# Antibody substitutions against a bacterial GIY-YIG domain-containing protein

The target was a bacterial GIY-YIG domain-containing protein: MEYYVYIIYNEVHDKYYIGQTYSLEKRITEHNLGLSKYTSKYIGGWKMIYSEKFQTREDAMKRERFLKKQKSKNFYRKLANQFMGN

The starting antibody Fv, numbered sequentially along each chain, was: VH: QVQLQESGPGLVKPSETLSLTCSISGVSMSGTLWSWIRQSPGKGLEWIGYILSSGSTSYNPSLKSRLTISVDTSKNQFSLKITSVTAADTAVYYCASKSYDGYGLFNYWGQGTPVTVSS VL: EIVLTQSPATLSVSPGGRASLSCRASQSIYSYLSWYQQKPGQAPRLVIYGASNRATDISPRFSGSRSGTDFNLTISRMQSGDFAVYFCQQSYGFHYTFGQGTKLEIK

A model of the two together, with the target as the first chain:
Amino acid sequence: MEYYVYIIYNEVHDKYYIGQTYSLEKRITEHNLGLSKYTSKYIGGWKMIYSEKFQTREDAMKRERFLKKQKSKNFYRKLANQFMGN
Amino acid sequence: QVQLQESGPGLVKPSETLSLTCSISGVSMSGTLWSWIRQSPGKGLEWIGYILSSGSTSYNPSLKSRLTISVDTSKNQFSLKITSVTAADTAVYYCASKSYDGYGLFNYWGQGTPVTVSS
Amino acid sequence: EIVLTQSPATLSVSPGGRASLSCRASQSIYSYLSWYQQKPGQAPRLVIYGASNRATDISPRFSGSRSGTDFNLTISRMQSGDFAVYFCQQSYGFHYTFGQGTKLEIK
């Protein structure tokens, strides 16, 4: 089973959110429909700017905690830029 | 009704600064990306950058060193400056908006203003 | 930089016919692709966003689709107002890019 750690970004509100999922496309749809607690304040306009695949839930959880701990827009933007090849 | 209107000089000399203003009516500037786009026969449509009402920007990397986008929320305006212009900067310049209301994207454009870089 | 390659460069279609326009992204952009219509002397007008969502007041004759990094715009029952240049545009990256355009002309 595959696990994804991801970062989504809302451009109009300049907000980042980090999460974990089995399905990136399903999860981003849920965020954009306001079906998630944190992101429901900013309905619509969420885009997937970073993702990372893991073979175990444990490794994905470790990575998710690390990313959340950074609490830095600059860190997330740099990571996303490298991921997108900028 | 939302309206965007570009204004500024239509002729700019090489090496000088291109300066345009977009005037906005019918909408609050918050929660919207305020964008500049240009169009030329040689390059087609080219995204220049955007600004949020907070002053936060994103710039096209190829233009970033010459580019400034600014916002004045008290006047409902945002502006574009490109320094050290050349003939390659000759284009029709558009201002445009991008915002969401949940499920829908709202996208409004000005009429466009031609700018020629020539002696 | 995310490159969008449109094909064909020009497409000739009879009135009442069906047009299919292609846009290919150089990398995954998920569904963050828009289609714009531009008539001579006018600003571009949003037709499709999010790969497949019609913009406000756009006829259901317009539909968009995605398969991986390949995106298509389909226009059925072509009307005179549909002959224009069409551009795709990605908003996945922090720096937006446009395709070079497809001119849709009367056959």

Every structure and binding outcome here was computed, and none was measured.

## 1. Heavy Y103K/light S91D

The heavy Y103K/light S91D variant lost predicted binding strength against the reference, the best design so far and initially the starting antibody. Heavy Y103 had rested against target L33, and the light S91 backbone had hydrogen-bonded to target K47. The variant could not be placed reliably, so contacts could not show which new charge mattered.

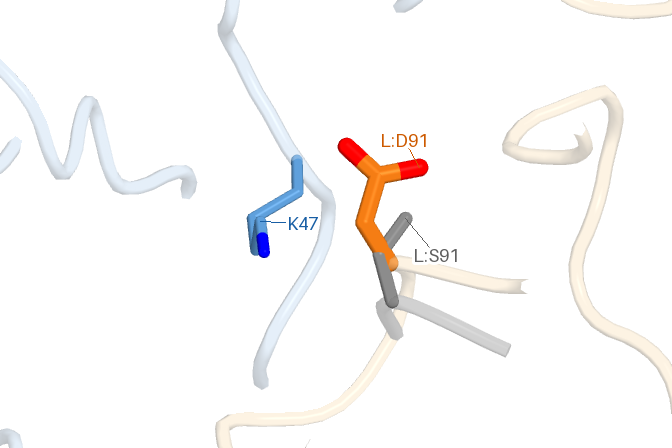
Light S91D near target K47, with the old side chain gray, the new one orange and target residues blue. Dashes in these pictures mark polar contacts in a single prediction; only those that persist from model to model count as bonds in the text.

## 2. Heavy Y100R/light S91G

According to the prediction, heavy Y100R/light S91G bound far worse than the reference. Heavy Y100 had lain against target G44 and G45, whose lack of side chains lets a ring approach the backbone. Arginine may have fitted poorly there, or glycine may have loosened the light-chain loop holding target K47. No dependable pose emerged.

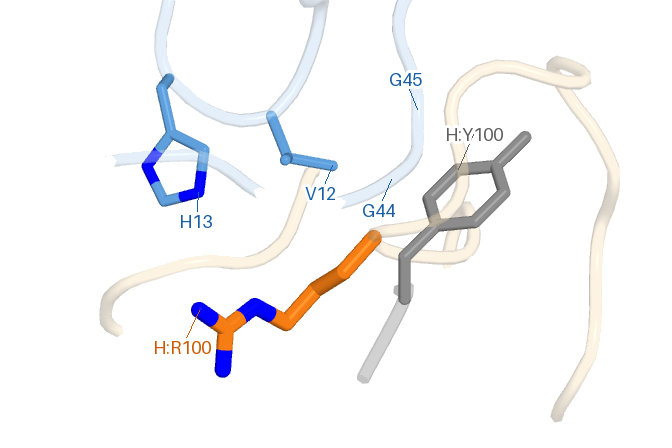
Heavy Y100R overlaid on the reference pose, near target V12, G44 and G45.

## 3. Heavy L33E/light Y96L

Heavy L33E/light Y96L was a large loss for predicted binding. Heavy L33 had touched target E11 and V12, while light Y96 hydrogen-bonded to that same E11. The new pose was uncertain, but adding a negative charge beside a glutamate while removing its hydrogen-bond partner was plausibly costly.

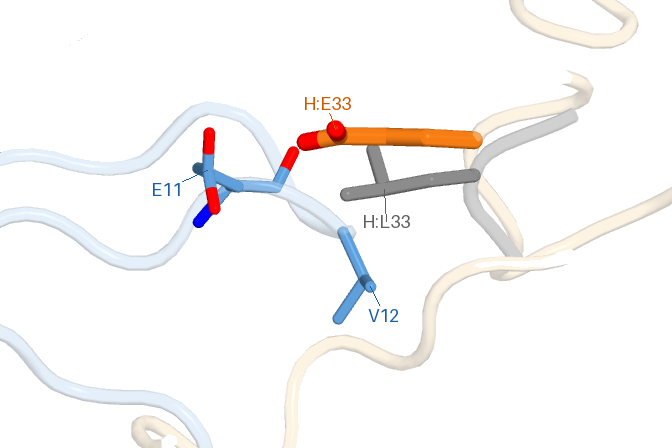
Heavy L33E overlaid on the reference pose, beside target E11 and V12.

## 4. Heavy Y100H/light Y30Q

The model suggested that heavy Y100H/light Y30Q left affinity much lower than before. Heavy Y100 had covered target G44 and G45, and light Y30 had leaned on target M48. Both replacements were smaller and more polar, so poorer packing was possible, though no reliable complex confirmed it.

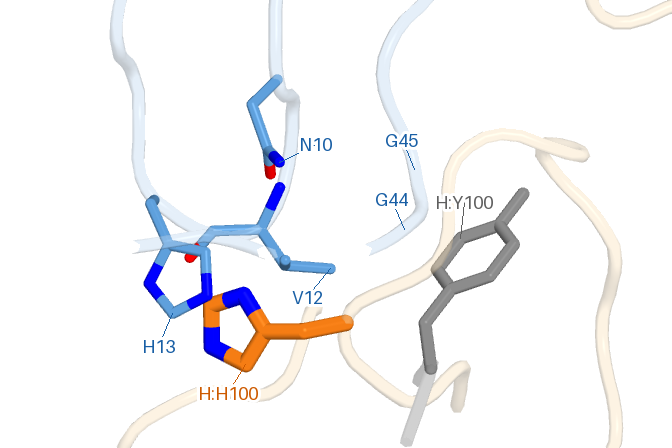
Heavy Y100H superimposed on the reference pose, near target V12, G44 and G45.

## 5. Heavy L33F/light S91D

Heavy L33F/light S91D brought a large predicted loss in complex formation. Phenylalanine may have crowded target E11 and V12, where leucine had fitted. However, the pose was unresolved, and aspartate's effect near target K47 could not be separated out.

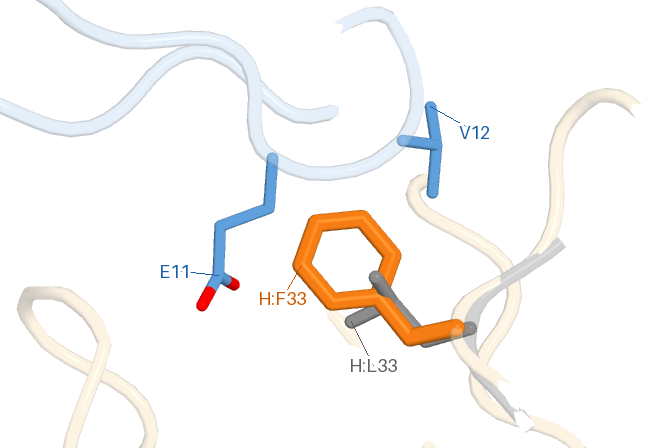
Heavy L33F overlaid on the reference pose, beside target E11 and V12.

## 6. Light G93E/F94Y

Following light G93E/F94Y, computed affinity decreased sharply. The light G93 backbone had hydrogen-bonded to target K47, and light F94 had nestled among target Y9, I49, R77, A80, N81 and M84. Glutamate may have strained a turn suited to glycine, or tyrosine's hydroxyl may have fitted badly. Without a trustworthy pose, both remained guesses.

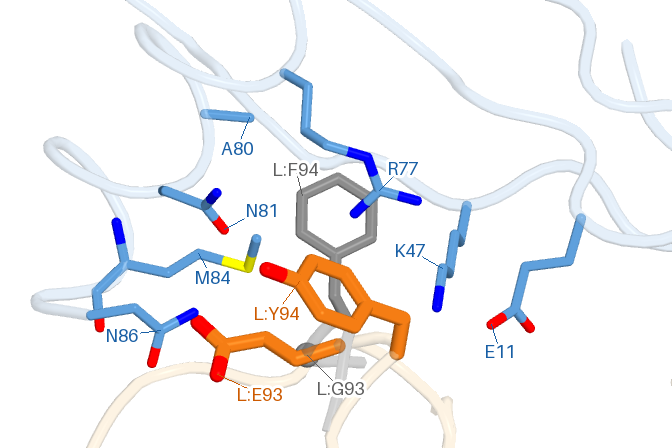
Light G93E/F94Y overlaid on the reference pose, near target K47, R77, N81 and M84.

## 7. Heavy L52R/light Y32W

The heavy L52R/light Y32W variant gained greatly in predicted strength and replaced the starting design as the reference. Heavy L52 had only touched target V12. Arginine, longer and rich in hydrogen-bond donors, bonded to target Y9 and the backbone of E11 and V12, and lay against D14.

Light W32 gave up tyrosine's hydrogen bonds to the target W46 and M48 backbone, but its broader ring covered G45 as well as W46 and K47. Elsewhere, light Q27 gained a hydrogen bond to the target M84 backbone, light R66 lost its salt bridge to target E25, and light F94 left target I49. Neither substitution could be credited alone.

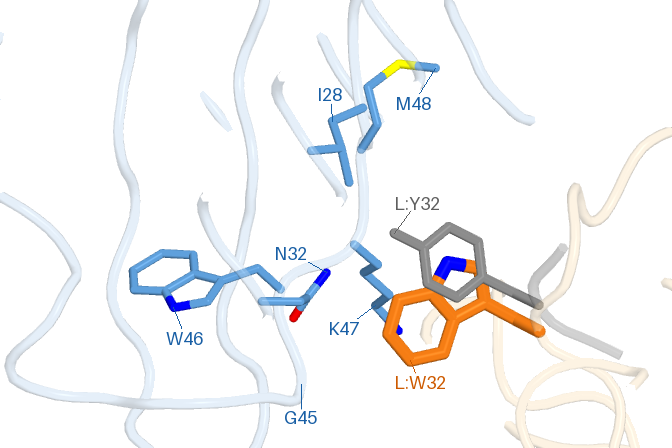
Light Y32W beside target G45, W46, K47 and M48.

## 8. Heavy Y100I/light Y92E

Heavy Y100I/light Y92E was predicted to bind far worse than the new reference. Isoleucine kept contact with target V12 but lost G44 and G45. Light Y92 had hydrogen-bonded to target K47 and M48 and touched M84, whereas glutamate only grazed K47, M48 and I49.

Heavy L33 and R52 also lost contacts with target V12, light Q27 lost its bond, and heavy K98 approached the like-charged target K47. New contacts from light Y30 and R66 to target E25 apparently could not compensate.

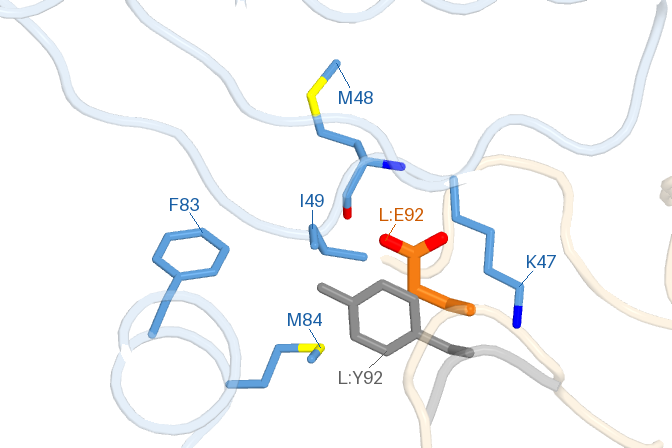
Light Y92E near target K47, M48, I49 and M84.

## 9. Light F94H/Y96P

Light F94H/Y96P was a major loss for modelled binding. Histidine offered less nonpolar surface to the patch around target Y9 and M84, and proline could not supply tyrosine's hydrogen bond to target E11. Either could explain why no convincing pose appeared.

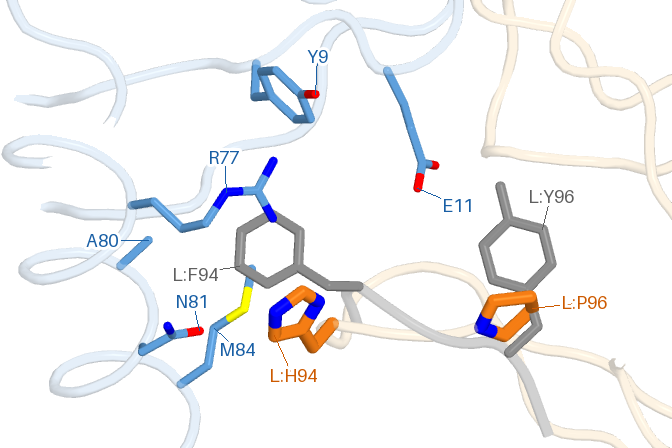
Light F94H/Y96P superimposed on the reference pose, near target Y9, E11 and M84.

## 10. Heavy T32I/light S91A

The model put affinity for heavy T32I/light S91A far below the reference. Heavy T32 had only brushed target V12, and light S91 had bonded to target K47 through backbone atoms that alanine also has. The variant had no reliable pose, and the old contacts did not explain the loss.

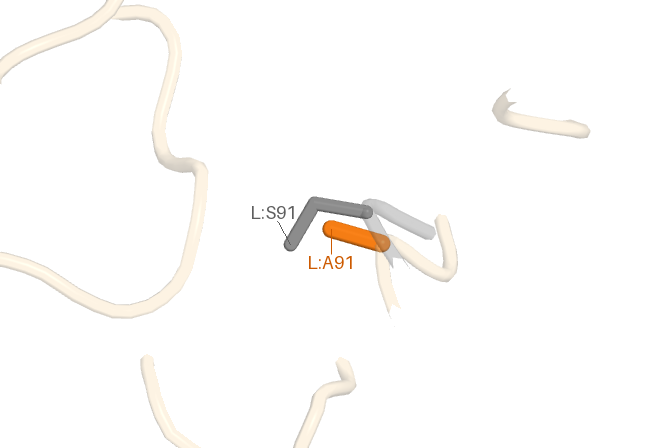
Light S91A, with no target residue close enough to draw.

## 11. Heavy D101Q/light Y92N

Heavy D101Q/light Y92N greatly weakened predicted complex formation. Heavy Q101 lost aspartate's marginal contact with target I43. Light N92 merely skimmed target K47 and M48, without tyrosine's hydrogen bonds or M84 contact, and light F94 lost target N81. Asparagine was probably too short to replace the ring.

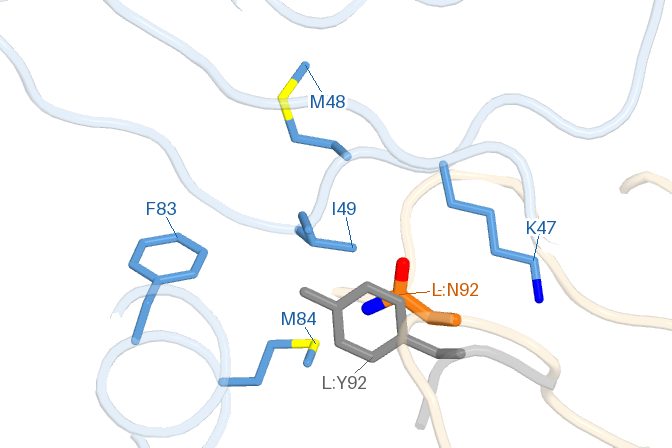
Light Y92N near target K47, M48 and M84.

## 12. Heavy R52T/D101L

After heavy R52T/D101L, expected affinity fell steeply. No dependable pose was found, but threonine seemed too short to reproduce arginine's network with target Y9, E11, V12 and D14. Replacing heavy D101 with a nonpolar leucine near target I43 may also have contributed.

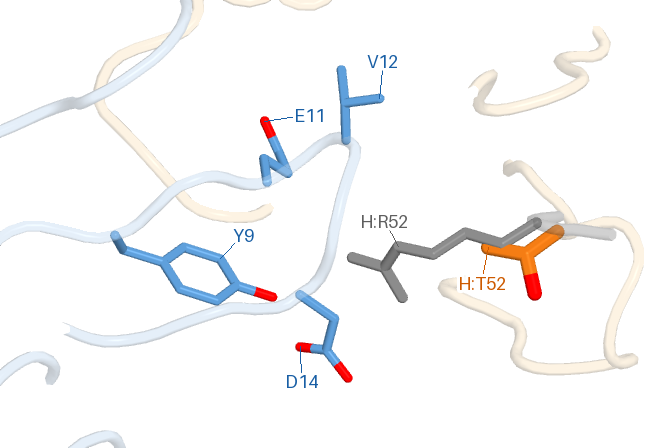
Heavy R52T overlaid on the reference pose, near target Y9, E11, V12 and D14.

## 13. Heavy L33R/Y50F

The heavy L33R/Y50F variant lost much of the reference's predicted strength. Phenylalanine lacked the hydroxyl with which heavy Y50 had bonded to target E11. Arginine could in principle have paired with that glutamate, but may not have fitted leucine's place beside target V12. The binding geometry remained uncertain.

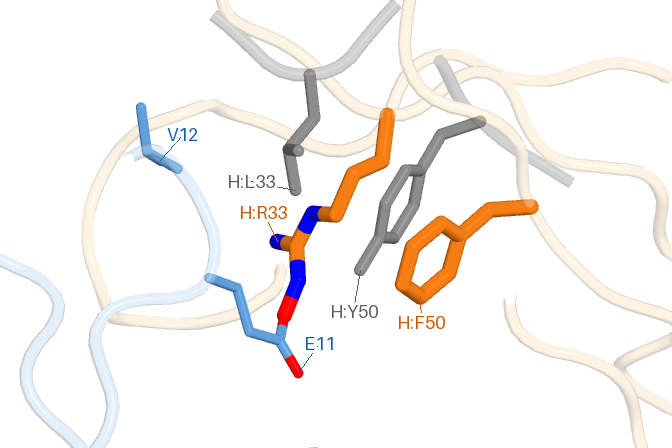
Heavy L33R/Y50F beside target E11 and V12.

## 14. Heavy Y100G/light Y92W

According to the prediction, heavy Y100G/light Y92W bound far worse than the reference. Glycine lost target G44 and G45 and scarcely reached V12. Light W92 kept its backbone bond to target K47 and contacted M48, I49 and M84, but lost the hydrogen bond to the M48 backbone. That extra packing, and a new salt bridge from heavy K98 to target E11, seemingly did not offset the losses.

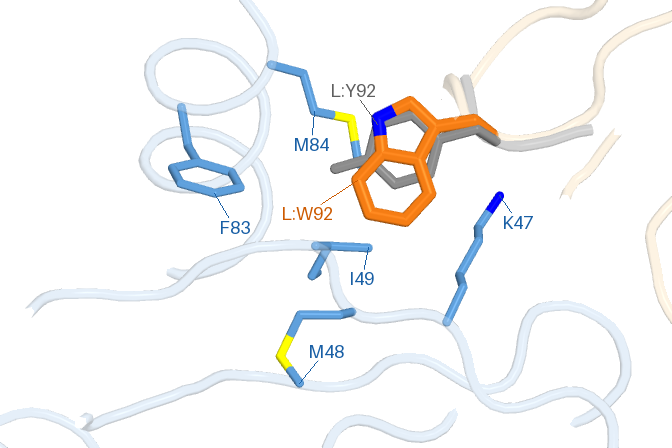
Light Y92W near target K47, M48, I49 and M84.

## 15. Light S91D/F94W

Light S91D/F94W was a gain for predicted binding and became the reference. Tryptophan kept the packing against target Y9, R77, A80 and M84 and added a hydrogen bond to N81, plausibly through its ring NH. Light D91 retained the backbone bond to target K47. Its charge might have suited that lysine, but no salt bridge appeared. Light S91D had also been in two losing variants, a reminder that a pair's result does not settle each member's worth.

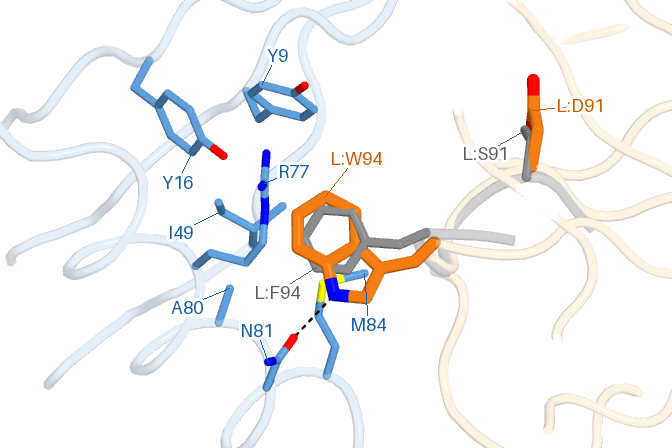
Light S91D/F94W with target Y9, R77, A80, N81 and M84.

## 16. Heavy L33Y/light Y96P

The model suggested that heavy L33Y/light Y96P left affinity far lower than before. Proline again removed a hydrogen-bond donor for target E11, while tyrosine added bulk where heavy L33 had met target E11 and V12. Disruption there was a reasonable inference, although the variant could not be placed with confidence.

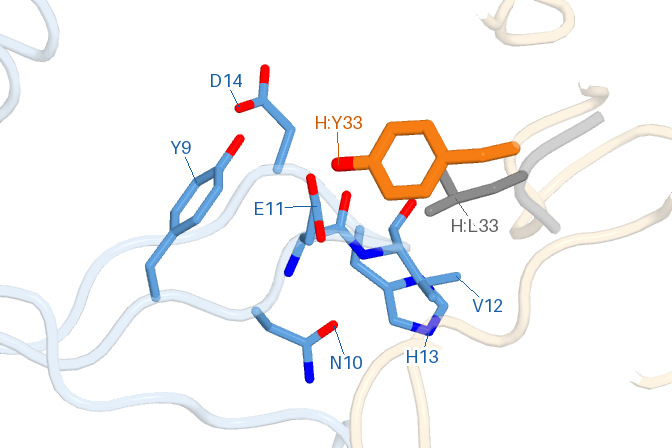
Heavy L33Y superimposed on the reference pose, near target E11, V12 and D14.

## 17. Heavy Y103G/light H95N

Heavy Y103G/light H95N improved predicted complex formation and was carried forward. In the reference, heavy Y103 had no persistent target contact, and glycine only grazed target I43 and G44. Neither light H95 nor N95 engaged the target steadily. Contacts therefore did not explain the gain, which may have come from loop shape or flexibility.

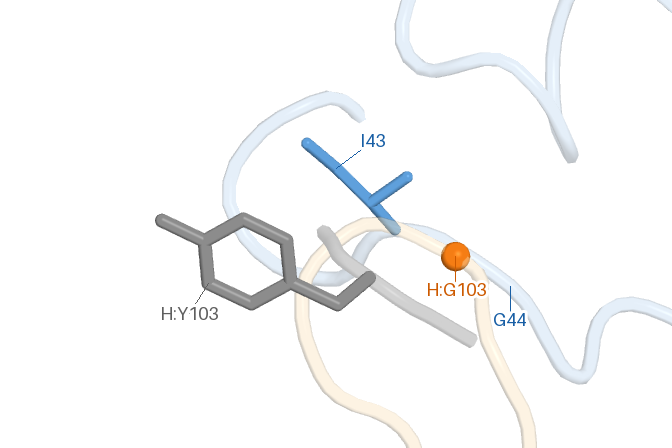
Heavy Y103G near target I43 and G44, with the previous binder overlaid on the new pose.

## The final design and what the target favored

The best design combined heavy L52R/Y103G with light Y32W/S91D/F94W/H95N and was predicted to bind far better than the start, with a confidently modelled interface.

Its sequence was: VH: QVQLQESGPGLVKPSETLSLTCSISGVSMSGTLWSWIRQSPGKGLEWIGYIRSSGSTSYNPSLKSRLTISVDTSKNQFSLKITSVTAADTAVYYCASKSYDGGGLFNYWGQGTPVTVSS VL: EIVLTQSPATLSVSPGGRASLSCRASQSIYSWLSWYQQKPGQAPRLVIYGASNRATDISPRFSGSRSGTDFNLTISRMQSGDFAVYFCQQDYGWNYTFGQGTKLEIK

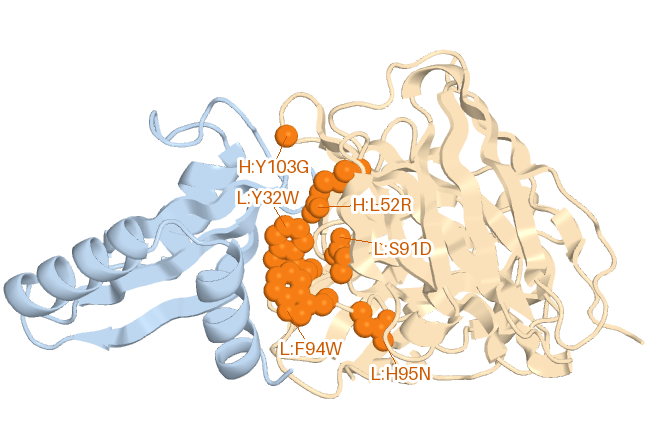
The final complex, with the target pale blue, the binder pale orange and side chains differing from the start as orange spheres.

Around target Y9 to D14, the predictions favored a long, positive hydrogen-bond donor at heavy 52, where arginine ultimately formed a salt bridge with target D14. They also favored keeping leucine at heavy 33 and the tyrosines at heavy 50 and light 96 that bonded to target E11.

Along target G44 to M48, they favored aromatic rings: tyrosine at heavy 100, light 30 and light 92, and tryptophan at light 32, with backbone bonds from light 91 and 92 to target K47. The patch of target Y9, R77, N81 and M84 suited a large ring able to hydrogen-bond, as with tryptophan at light 94.

The predictions argued against charge or extra bulk at heavy 33, shortening heavy R52, removing the hydroxyls around target E11, and replacing heavy Y100 or light Y92. Because substitutions always came in pairs, each of these single-position preferences remained an inference.